The target is a Tsi6 domain-containing protein: MSDDDDVHEGVIVPDLIRDALARCRRLREQWPDIATFASVHRQLDYLLKVATDPVADRSRLTDIVIGVQAAREVETIDPDLADLLHTINAWANAWAERLATLK

The starting antibody Fv, numbered sequentially along each chain: VH: EVQLVESGGGLVQPGKSLKLSCEASGFTFSILEMHWVRQAPGRGLESVAYITYSSGDAKYADAVKGRFTVSRDNAKNLLFLQMNILKSEDTAMYYCARLLYRRSYWGQGTMVTVSS VL: DIQMTQSPSSLPASLGDRVTINCQASQDIDIFLNWYQQKPGKAPKLLIYYANNLKDGVPSRFSGSGSGRDSSFTISSLESEDIGSYYCQQSFVFPFTFGPGTKLEIK

The two are predicted to dock like this:
């Protein structure tokens, strides 16, 4: 039977989510009046649970909008965070597709 | 402007060690994730190691696991590759790189030759 | 690790030709496939990210397509400056593996 190490070996999404969270926390300190960073932070917290906990509630993956937020609101402020958000969003979409095919 | 500059390459005997460095500049808010990628003469590109900004999350290609260690000093914008128990197969140009989404920054490379 | 293959390994072509390079992955990598150009003695240069997105500053004669296991890269009209080696690279699972390369030469 596969274990958690086998599931996560080679997949960098949890690492990227942790980096995005750290960067987002710094931006919330610098720009406390931009509500988007709080929204991004909450979504990243959820995604980290999905990426690291095999029994996490995955029903809210379709509610993730960090890709739109990256393109519209984050890119001009922190293009590196925007690139992380785009990457994480693409993997979340691929994840949702895989879950739909498993039934 | 983003610049990545590798150093520390050279000629070394099999079984010996070598430490590569990469200095990054032009990033306003630090380096996120970093890669070491190598290319043997006349051959294709091969990923070697990956390290996140959080510095505890390093990953390695199977060919170098247990022999190479990647690390970073975020305050100084430095990335390192400690290469132990070098083999002739490790002979290559070594690049540091940032490979994320639409951004790809590469250094000029530093040559490592492992020969007796 | 995910194995990547490319065809052809060597591609002699004439100026103005349409050239196509194919890339296959050993497993489904969704859209996480990039294309690089490398000139002799230089570091690789990203051309296309996530299968079909052209990097800023890259000429529109370059394009990519594909998903899953199969991807392709096309130059619609070859120019002399396009000589070099081309690599596909998956960015789905570390290690991010590269194809063996396609050497593009002017006849």
């Amino acid at each position: 039977m596969s274990d958690d190490d086998d599931v996560h070996e080679g997949v960098i999404v949890p690492d990227l989510i942790r980096d995005a969270l750290a960067r987002c926390r710094r931006l919330r300190e610098q720009w406390p009046d931009i509500a988007t960073f709080a929204s991004v932070h909450r979504q990243l917290d959820y995604l980290l649970k999905v990426a690291t906990d095999p029994v996490a509630d995955r029903s809210r993956l379709t509610d993730i909008v960090i890709g739109v937020q990256a393109a519209r609101e984050v890119e001009t402020i922190d293009p590196d965070l925007a690139d992380l958000l785009h990457t994480i969003n693409a993997w979340a979409n691929a994840w949702a597709e895989r879950l739909a095919t498993l039934k | 402007e983003v610049q990545l500059v590798e150093s520390g390459g050279g000629l070394v005997q099999p079984g010996k060690s070598l430490k590569l460095s990469c200095e990054a500049s032009g990033f306003t808010f630090s380096i996120l994730e970093m890669h070491w990628v190598r290319q043997a003469p006349g051959r294709g590109l091969e990923s070697v190691a990956y390290i996140t900004y959080s510095s505890g999350d390093a990953k390695y290609a199977d060919a170098v696991k247990g022999r190479f260690t990647v690390s970073r000093d975020n305050a100084k914008n430095l990335l390192f590759l400690q290469m132990n128990i070098l083999k002739s197969e490790d002979t290559a140009m070594y690049y540091c790189a940032r490979l994320l989404y639409r951004r790809s920054y590469w250094g000029q490379g530093t040559m490592v030759t492992v020969s007796s | 690790d995910i194995q990547m293959t490319q065809s052809p390994s060597s591609l002699p072509a004439s100026l103005g030709d349409r050239v196509t390079i194919n890339c296959q992955a050993s497993q489904d990598i969704d859209i996480f496939l990039n294309w690089y150009q490398q000139k002799p003695g230089k570091a690789p240069k990203l051309l296309i990210y996530y299968a079909n997105n052209l990097k800023d500053g890259v000429p529109s004669r370059f394009s990519g397509s594909g998903s899953g296991r199969d991807s392709s890269f096309t130059i619609s009209s070859l120019e002399s400056e396009d000589i070099g080696s081309y690599y596909c690279q998956q960015s789905f699972v570390f290690p991010f593996t590269f194809g063996p390369g396609t050497k593009l030469e002017i006849k």

All structures and binding effects here are computed predictions, so experiments might tell a different story.

Does heavy-chain p.Arg102Ile + light-chain p.Phe94Tyr favour binding or disfavour it? In the starting design, our first reference, Arg102 forms salt bridges with target Glu75 and Asp83, and Phe94 shares a backbone hydrogen bond with target Gly10. The pair is predicted to disfavour it strongly, so the reference stays. The antibody cannot be placed reliably, perhaps because isoleucine offers the two acids no countercharge.

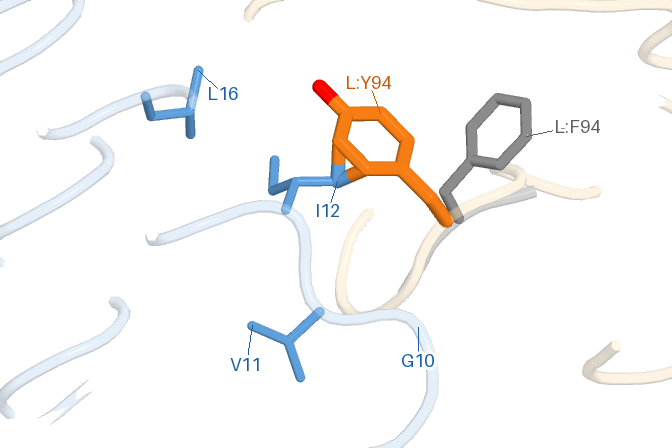
Light-chain p.Phe94Tyr, old side chain gray and new orange, with target Gly10, Val11, Ile12 and Leu16 in blue. Throughout, dashed lines are the polar contacts of just the one model drawn; the text goes by what most predictions agree on, which may be fewer bonds.

What's the binding verdict on heavy-chain p.Lys59Tyr + p.Tyr101His? Lys59 pairs with target Asp15, while Tyr101 rests against target Asp83 and His86. Unfavourable: predicted binding is weaker, and neither mutation is kept. Neither new residue holds a lasting contact, so the lost charge pair, the lost ring packing or both could be responsible.

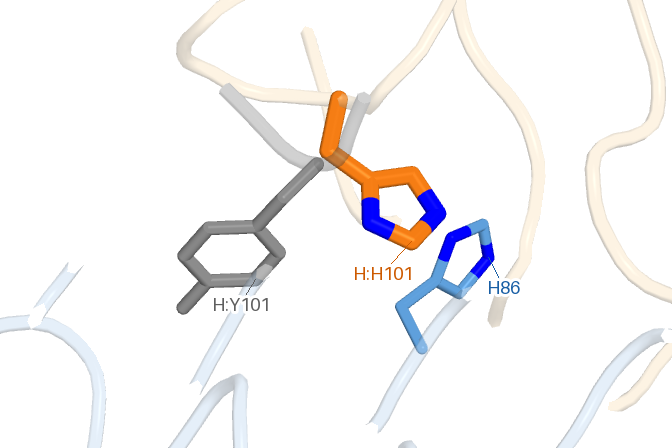
Heavy-chain p.Tyr101His near target His86, with the old binder laid onto the new pose.

Would heavy-chain p.Leu100Thr + light-chain p.Phe32Leu hurt the antibody's grip? Leu100, in CDR-H3, lies against target Asp83, Leu84 and Thr87, and Phe32 covers target Ala90 and Trp91. Yes, binding is expected to weaken greatly, and the design is dropped. No dependable pose emerges, but shrinking both side chains plausibly leaves this helical surface poorly covered.

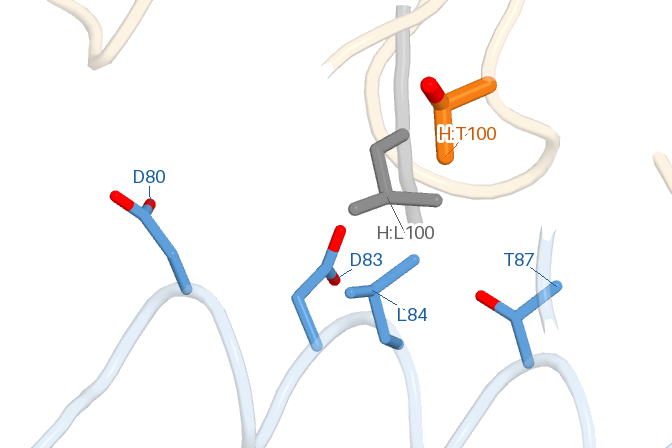
Heavy-chain p.Leu100Thr with target Asp80, Asp83, Leu84 and Thr87.

Does heavy-chain p.Leu32Phe + p.Glu33Val help binding or hinder it? Leu32 sits among target Arg23, Asp80 and Leu84, and Glu33 just grazes that leucine. It hinders it severely in the prediction, so the reference stands. With the pose uncertain, we can only suspect crowding by the ring or a cost of removing the acid.

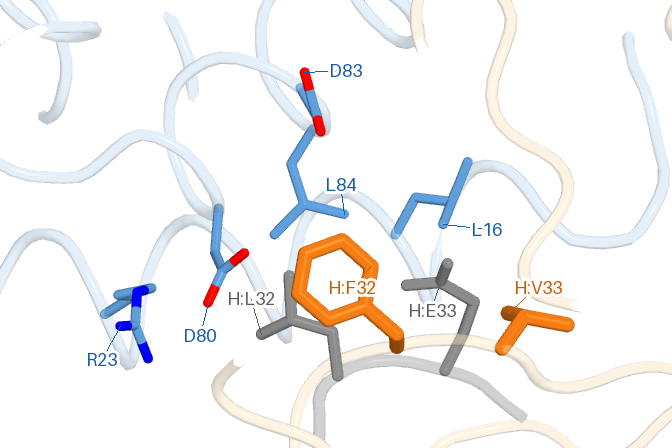
Heavy-chain p.Leu32Phe + p.Glu33Val with target Leu16, Arg23, Asp80, Asp83 and Leu84.

What's the verdict on heavy-chain p.Arg102Lys + light-chain p.Asp30Asn + p.Phe92Tyr + p.Val93Leu? Arg102 bridges target Glu75 and Asp83. On the light chain, Asp30 lies near the like charge of target Glu97, Phe92 brushes target Trp91, and Val93 meets target Gly10. Favourable: predicted binding is much stronger, and this becomes the reference.

Heavy-chain Lys102 keeps the bridge to target Glu75, which heavy-chain Arg103 now joins. Light-chain Asn30 hydrogen-bonds to target Glu97, Tyr92 settles against target Trp91, and Leu93 extends to target Asp6. Trading repulsion for a hydrogen bond makes chemical sense, though this design cannot divide the credit.

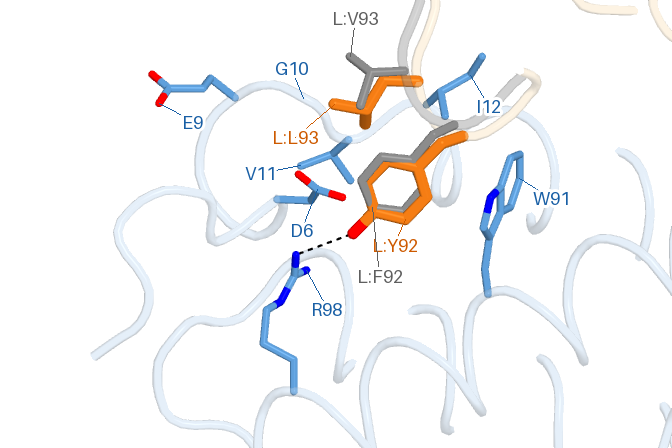
Light-chain p.Phe92Tyr + p.Val93Leu with target residues including Asp6, Gly10 and Trp91.

Would heavy-chain p.Ser30Asp + light-chain p.Leu93Asn loosen the hold? The backbone of Ser30 hydrogen-bonds to target Arg23, and Leu93 contacts target Asp6 and Gly10. No, predicted binding holds about steady, and the reference is unchanged. Heavy-chain Asp30 forms a salt bridge with target Arg26, while light-chain Asn93 only skims target Gly10 and Val11. A gain may offset a loss, or neither may matter much.

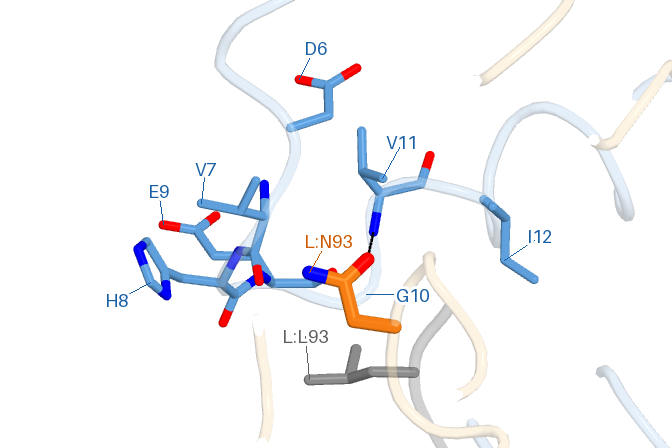
Light-chain p.Leu93Asn beside the target stretch from Asp6 to Ile12.

Does heavy-chain p.Lys102Tyr + light-chain p.Phe32Ile favour binding or disfavour it? Lys102 pairs with target Glu75, and Phe32 now spans target Ala90, Trp91 and Ala94. It heavily disfavours modelled binding and is set aside. There is no trustworthy pose to inspect, but as with isoleucine at heavy-chain 102, a positive charge has left an acidic patch. Losing the light-chain ring may also contribute.

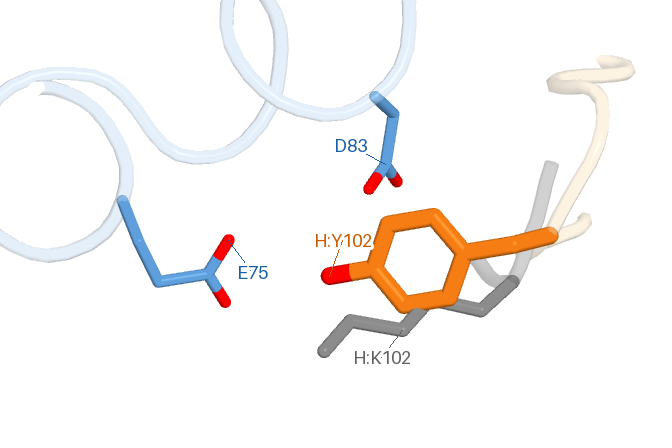
Heavy-chain p.Lys102Tyr with target Glu75 and Asp83, the variant laid onto the earlier design's pose.

How does binding fare with heavy-chain p.Ile31Gln + p.Tyr50Leu + p.Arg103His + light-chain p.Phe32Leu? Ile31 grazes target Arg23, and Tyr50 meets target Ile12. Arg103 bridges target Glu75 and Asp83 and hydrogen-bonds to the backbone of target Pro79, while Phe32 covers target Ala90, Trp91 and Ala94. Unfavourably: computed binding is far weaker, so we keep the reference.

Heavy-chain Gln31 gains packing and a hydrogen bond to target Arg26, and Leu50 still meets target Ile12. However, His103 holds only target Asp83, and light-chain Leu32 loses target Ala94. Histidine, shorter and mostly neutral, probably cannot replace arginine's reach and charge.

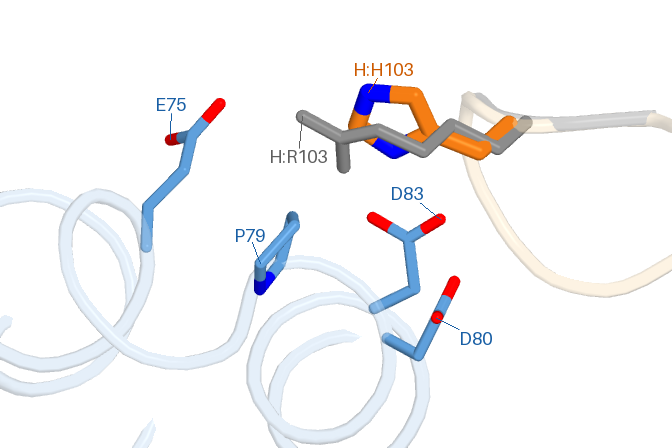
Heavy-chain p.Arg103His with target Glu75, Pro79, Asp80 and Asp83.

Would heavy-chain p.Arg98Tyr + light-chain p.Phe32Met hurt the grip? This arginine pairs with target Asp80, and the phenylalanine lies over target Ala90, Trp91 and Ala94. Yes, predicted binding weakens, and the reference remains. Tyr98 makes only glancing contact with target Asp80 and Asp83, and Met32 misses target Ala94. Heavy-chain Arg103 trades target Glu75 for Asp80, and heavy-chain Ser54 lets go of target Asp19. The remaining positive charges may be too few to serve all the acids.

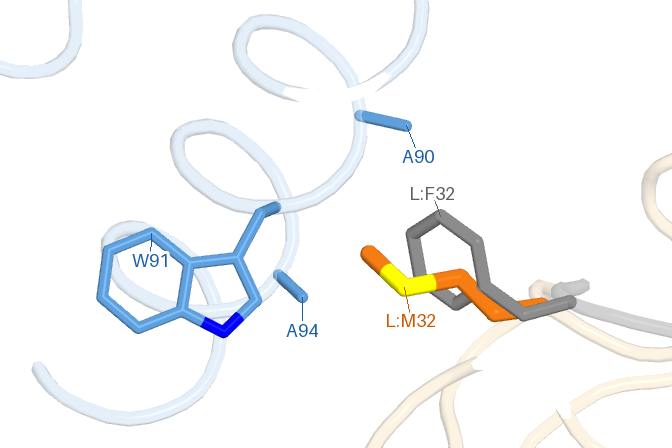
Light-chain p.Phe32Met with target Ala90, Trp91 and Ala94.

Does light-chain p.Tyr92Phe + p.Leu93Val, restoring the starting residues, work for binding or against it? Tyr92 leans on target Trp91, and Leu93 on target Asp6 and Gly10. For it, by prediction, and this is our new reference. Both restored residues touch the target only lightly, so local contacts do not explain the gain. Elsewhere, heavy-chain Arg98 adds a salt bridge to target Asp83 and a hydrogen bond to the backbone of target Asp80. The earlier advance therefore seems to come from the mutations we still carry, heavy-chain p.Arg102Lys + light-chain p.Asp30Asn.

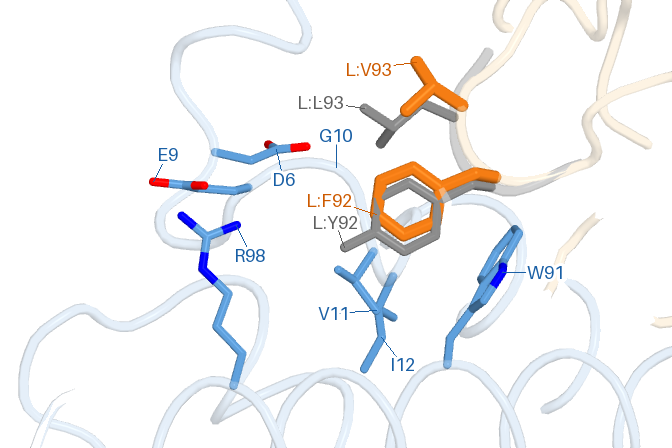
Light-chain p.Tyr92Phe + p.Leu93Val with target residues including Asp6, Glu9, Gly10, Val11 and Trp91.

What's the binding verdict on heavy-chain p.Arg98Tyr + p.Arg103Phe? Between them, these arginines engage target Glu75, Pro79, Asp80 and Asp83. Unfavourable: much weaker binding is predicted, and the design is discarded. No convincing pose is found. Neutral rings supply bulk but cannot form salt bridges, which this patch appears to need.

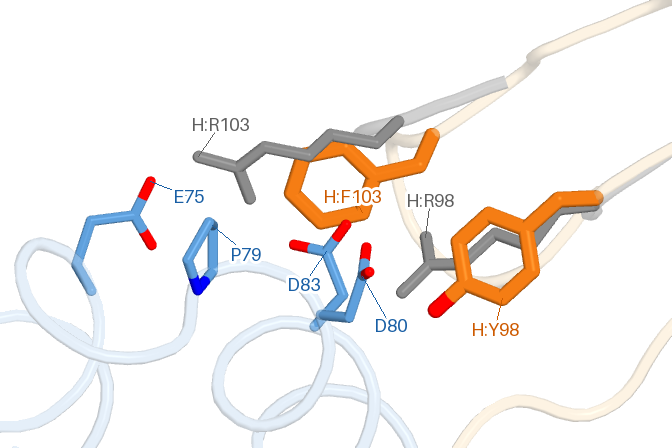
Heavy-chain p.Arg98Tyr + p.Arg103Phe with target Glu75, Pro79, Asp80 and Asp83, the variant laid onto the earlier design's pose.

Would heavy-chain p.Phe29Trp + light-chain p.Phe94Tyr weaken the hold? Phe29 lies against target Arg23, Arg26, Leu27 and Asp78, and Phe94 now against target Val13, Leu16 and Trp91. No, it is predicted to improve it, and the design becomes the reference.

Trp29 exchanges target Arg26 for Gln30, and Tyr94 keeps target Val13 and Leu16. Heavy-chain Ser30 and Thr52 gain hydrogen bonds to target Arg23 and Asp15 respectively, though heavy-chain Ser54 and Arg98 each lose one. The broader indole may fit its site better, but either mutation could be helping. Since Tyr94 is tolerated here, heavy-chain Ile102 looks the likelier culprit in the first design.

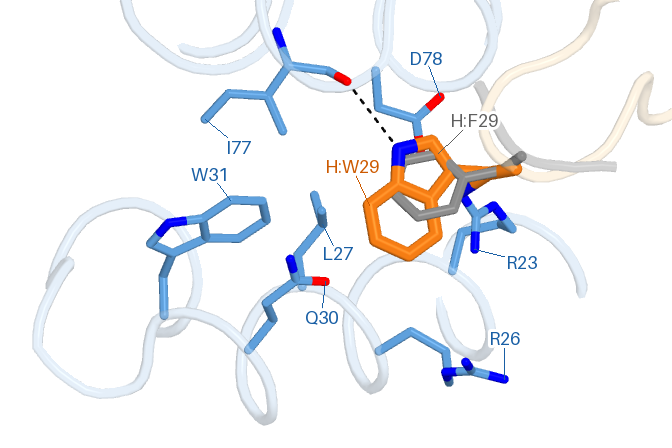
Heavy-chain p.Phe29Trp with target residues including Arg23, Arg26, Leu27, Gln30 and Asp78.

Does heavy-chain p.Asp57Glu + p.Tyr101Trp favour binding or disfavour it? Asp57 contacts target Val13, and Tyr101 target Asp83 and His86. Neither, it seems from the prediction, so the reference stays. Glu57 only brushes target Val13 and Asp15, while Trp101 keeps the tyrosine's partners, suggesting that another large ring can do that job.

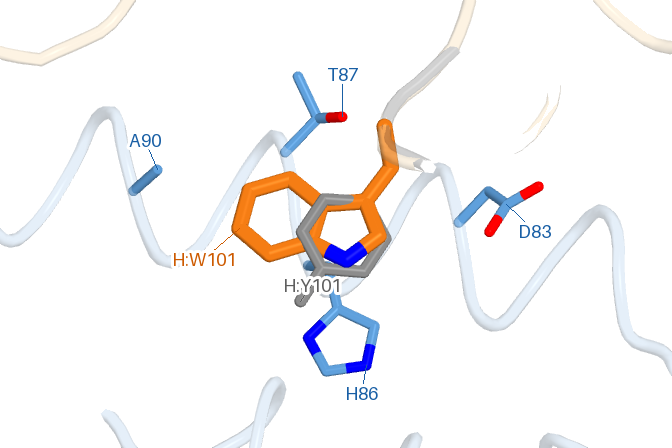
Heavy-chain p.Tyr101Trp with target Asp83, His86, Thr87 and Ala90.

What verdict would you give heavy-chain p.Phe27Gln + p.Ser30Thr + p.Leu100Gln + p.Tyr101Phe? Phe27 skims target Asp80, and Ser30 hydrogen-bonds to target Arg23. Leu100 covers target Asp83, Leu84 and Thr87, with Tyr101 against target Asp83 and His86. Unfavourable: expected binding falls sharply, and nothing is carried forward.

Phe101 preserves the ring's contacts, but Gln27 has no stable partner and Thr30 loses the hydrogen bond. Gln100 hydrogen-bonds to target Thr87 while giving up target Asp83 and Leu84. As with threonine earlier, a polar residue may be a poor substitute for this leucine, though neither is tested alone.

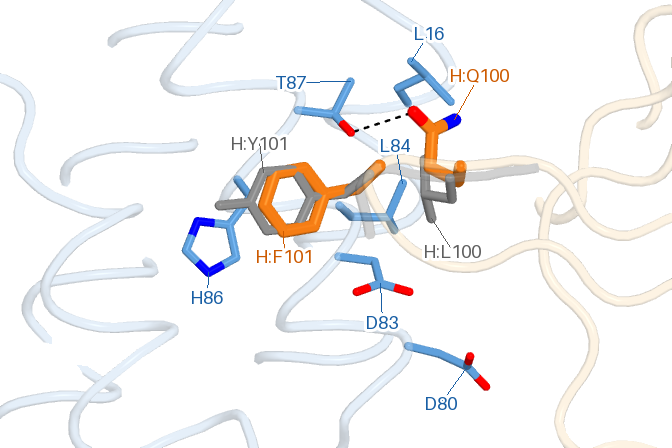
Heavy-chain p.Leu100Gln + p.Tyr101Phe with target residues including Asp83, Leu84, His86 and Thr87.

Would heavy-chain p.Trp29Arg + p.Asp57Phe + light-chain p.Val93Asn + p.Tyr94Gly hurt the grip? Trp29 contacts target Arg23, Leu27, Gln30 and Asp78, and Asp57 target Val13. Val93 meets target Gly10, and Tyr94 target Val13 and Leu16. Yes, modelled binding weakens, and the reference holds.

Arg29 gains hydrogen bonds and a salt bridge with target Asp78, and Phe57 rests on target Asp15. Yet Asn93 and Gly94 scarcely reach the target, and heavy-chain Lys102 loses its bridge to target Glu75. Such losses may outweigh the new polar contacts.

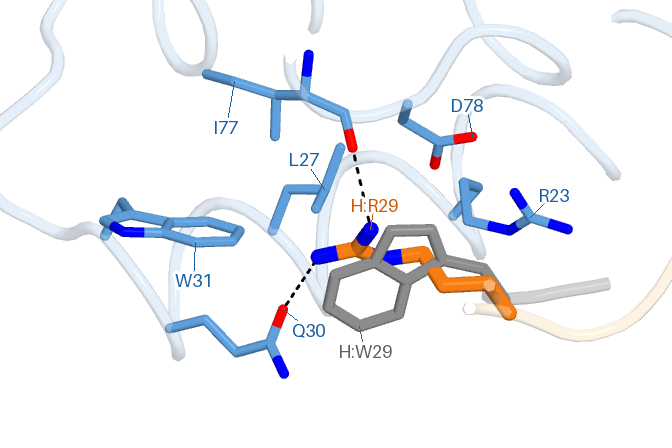
Heavy-chain p.Trp29Arg with target Arg23, Leu27, Gln30, Trp31, Ile77 and Asp78.

The best design overall is thus heavy-chain p.Phe29Trp + p.Arg102Lys + light-chain p.Asp30Asn + p.Phe94Tyr. Its interface is confidently modelled, and it is predicted to bind far better than the start.

Its sequence: VH: EVQLVESGGGLVQPGKSLKLSCEASGFTWSILEMHWVRQAPGRGLESVAYITYSSGDAKYADAVKGRFTVSRDNAKNLLFLQMNILKSEDTAMYYCARLLYKRSYWGQGTMVTVSS VL: DIQMTQSPSSLPASLGDRVTINCQASQDINIFLNWYQQKPGKAPKLLIYYANNLKDGVPSRFSGSGSGRDSSFTISSLESEDIGSYYCQQSFVYPFTFGPGTKLEIK

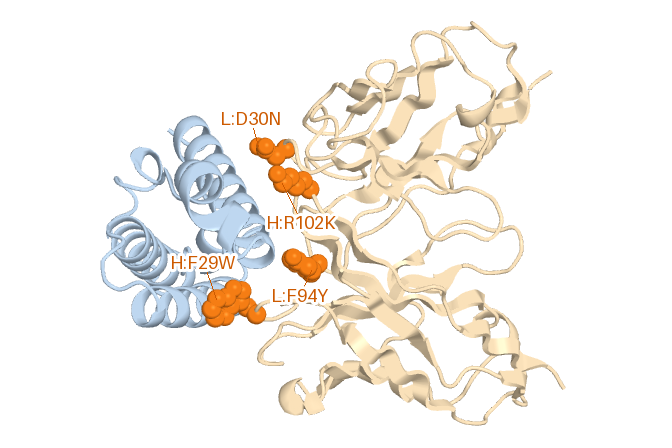
The final complex, target pale blue and binder pale orange, with side chains that differ from the start as orange spheres.

So what does this target want? The predictions favour positive charge at heavy-chain 98, 102 and 103, best seen as arginine, lysine and arginine, facing target Glu75, Asp80 and Asp83. Beside these they favour nonpolar heavy-chain Leu100 and a large ring, tyrosine or tryptophan, at 101. Further along, they prefer light-chain Phe32 over target Ala90 and Ala94, and neutral light-chain Asn30 opposite target Glu97. Heavy-chain Trp29 and Leu32 around target Arg23, CDR-H2 hydrogen bonds to target Asp15 and Asp19, and light-chain Tyr94 against target Val13 and Leu16 complete the interface.

Because the mutations come in groups, each single-position preference is an inference. Still, the predictions argue against stripping positive charge from CDR-H3, making heavy-chain 100 polar, removing the rings at light-chain 32 and 94, or setting an acid beside target Glu97.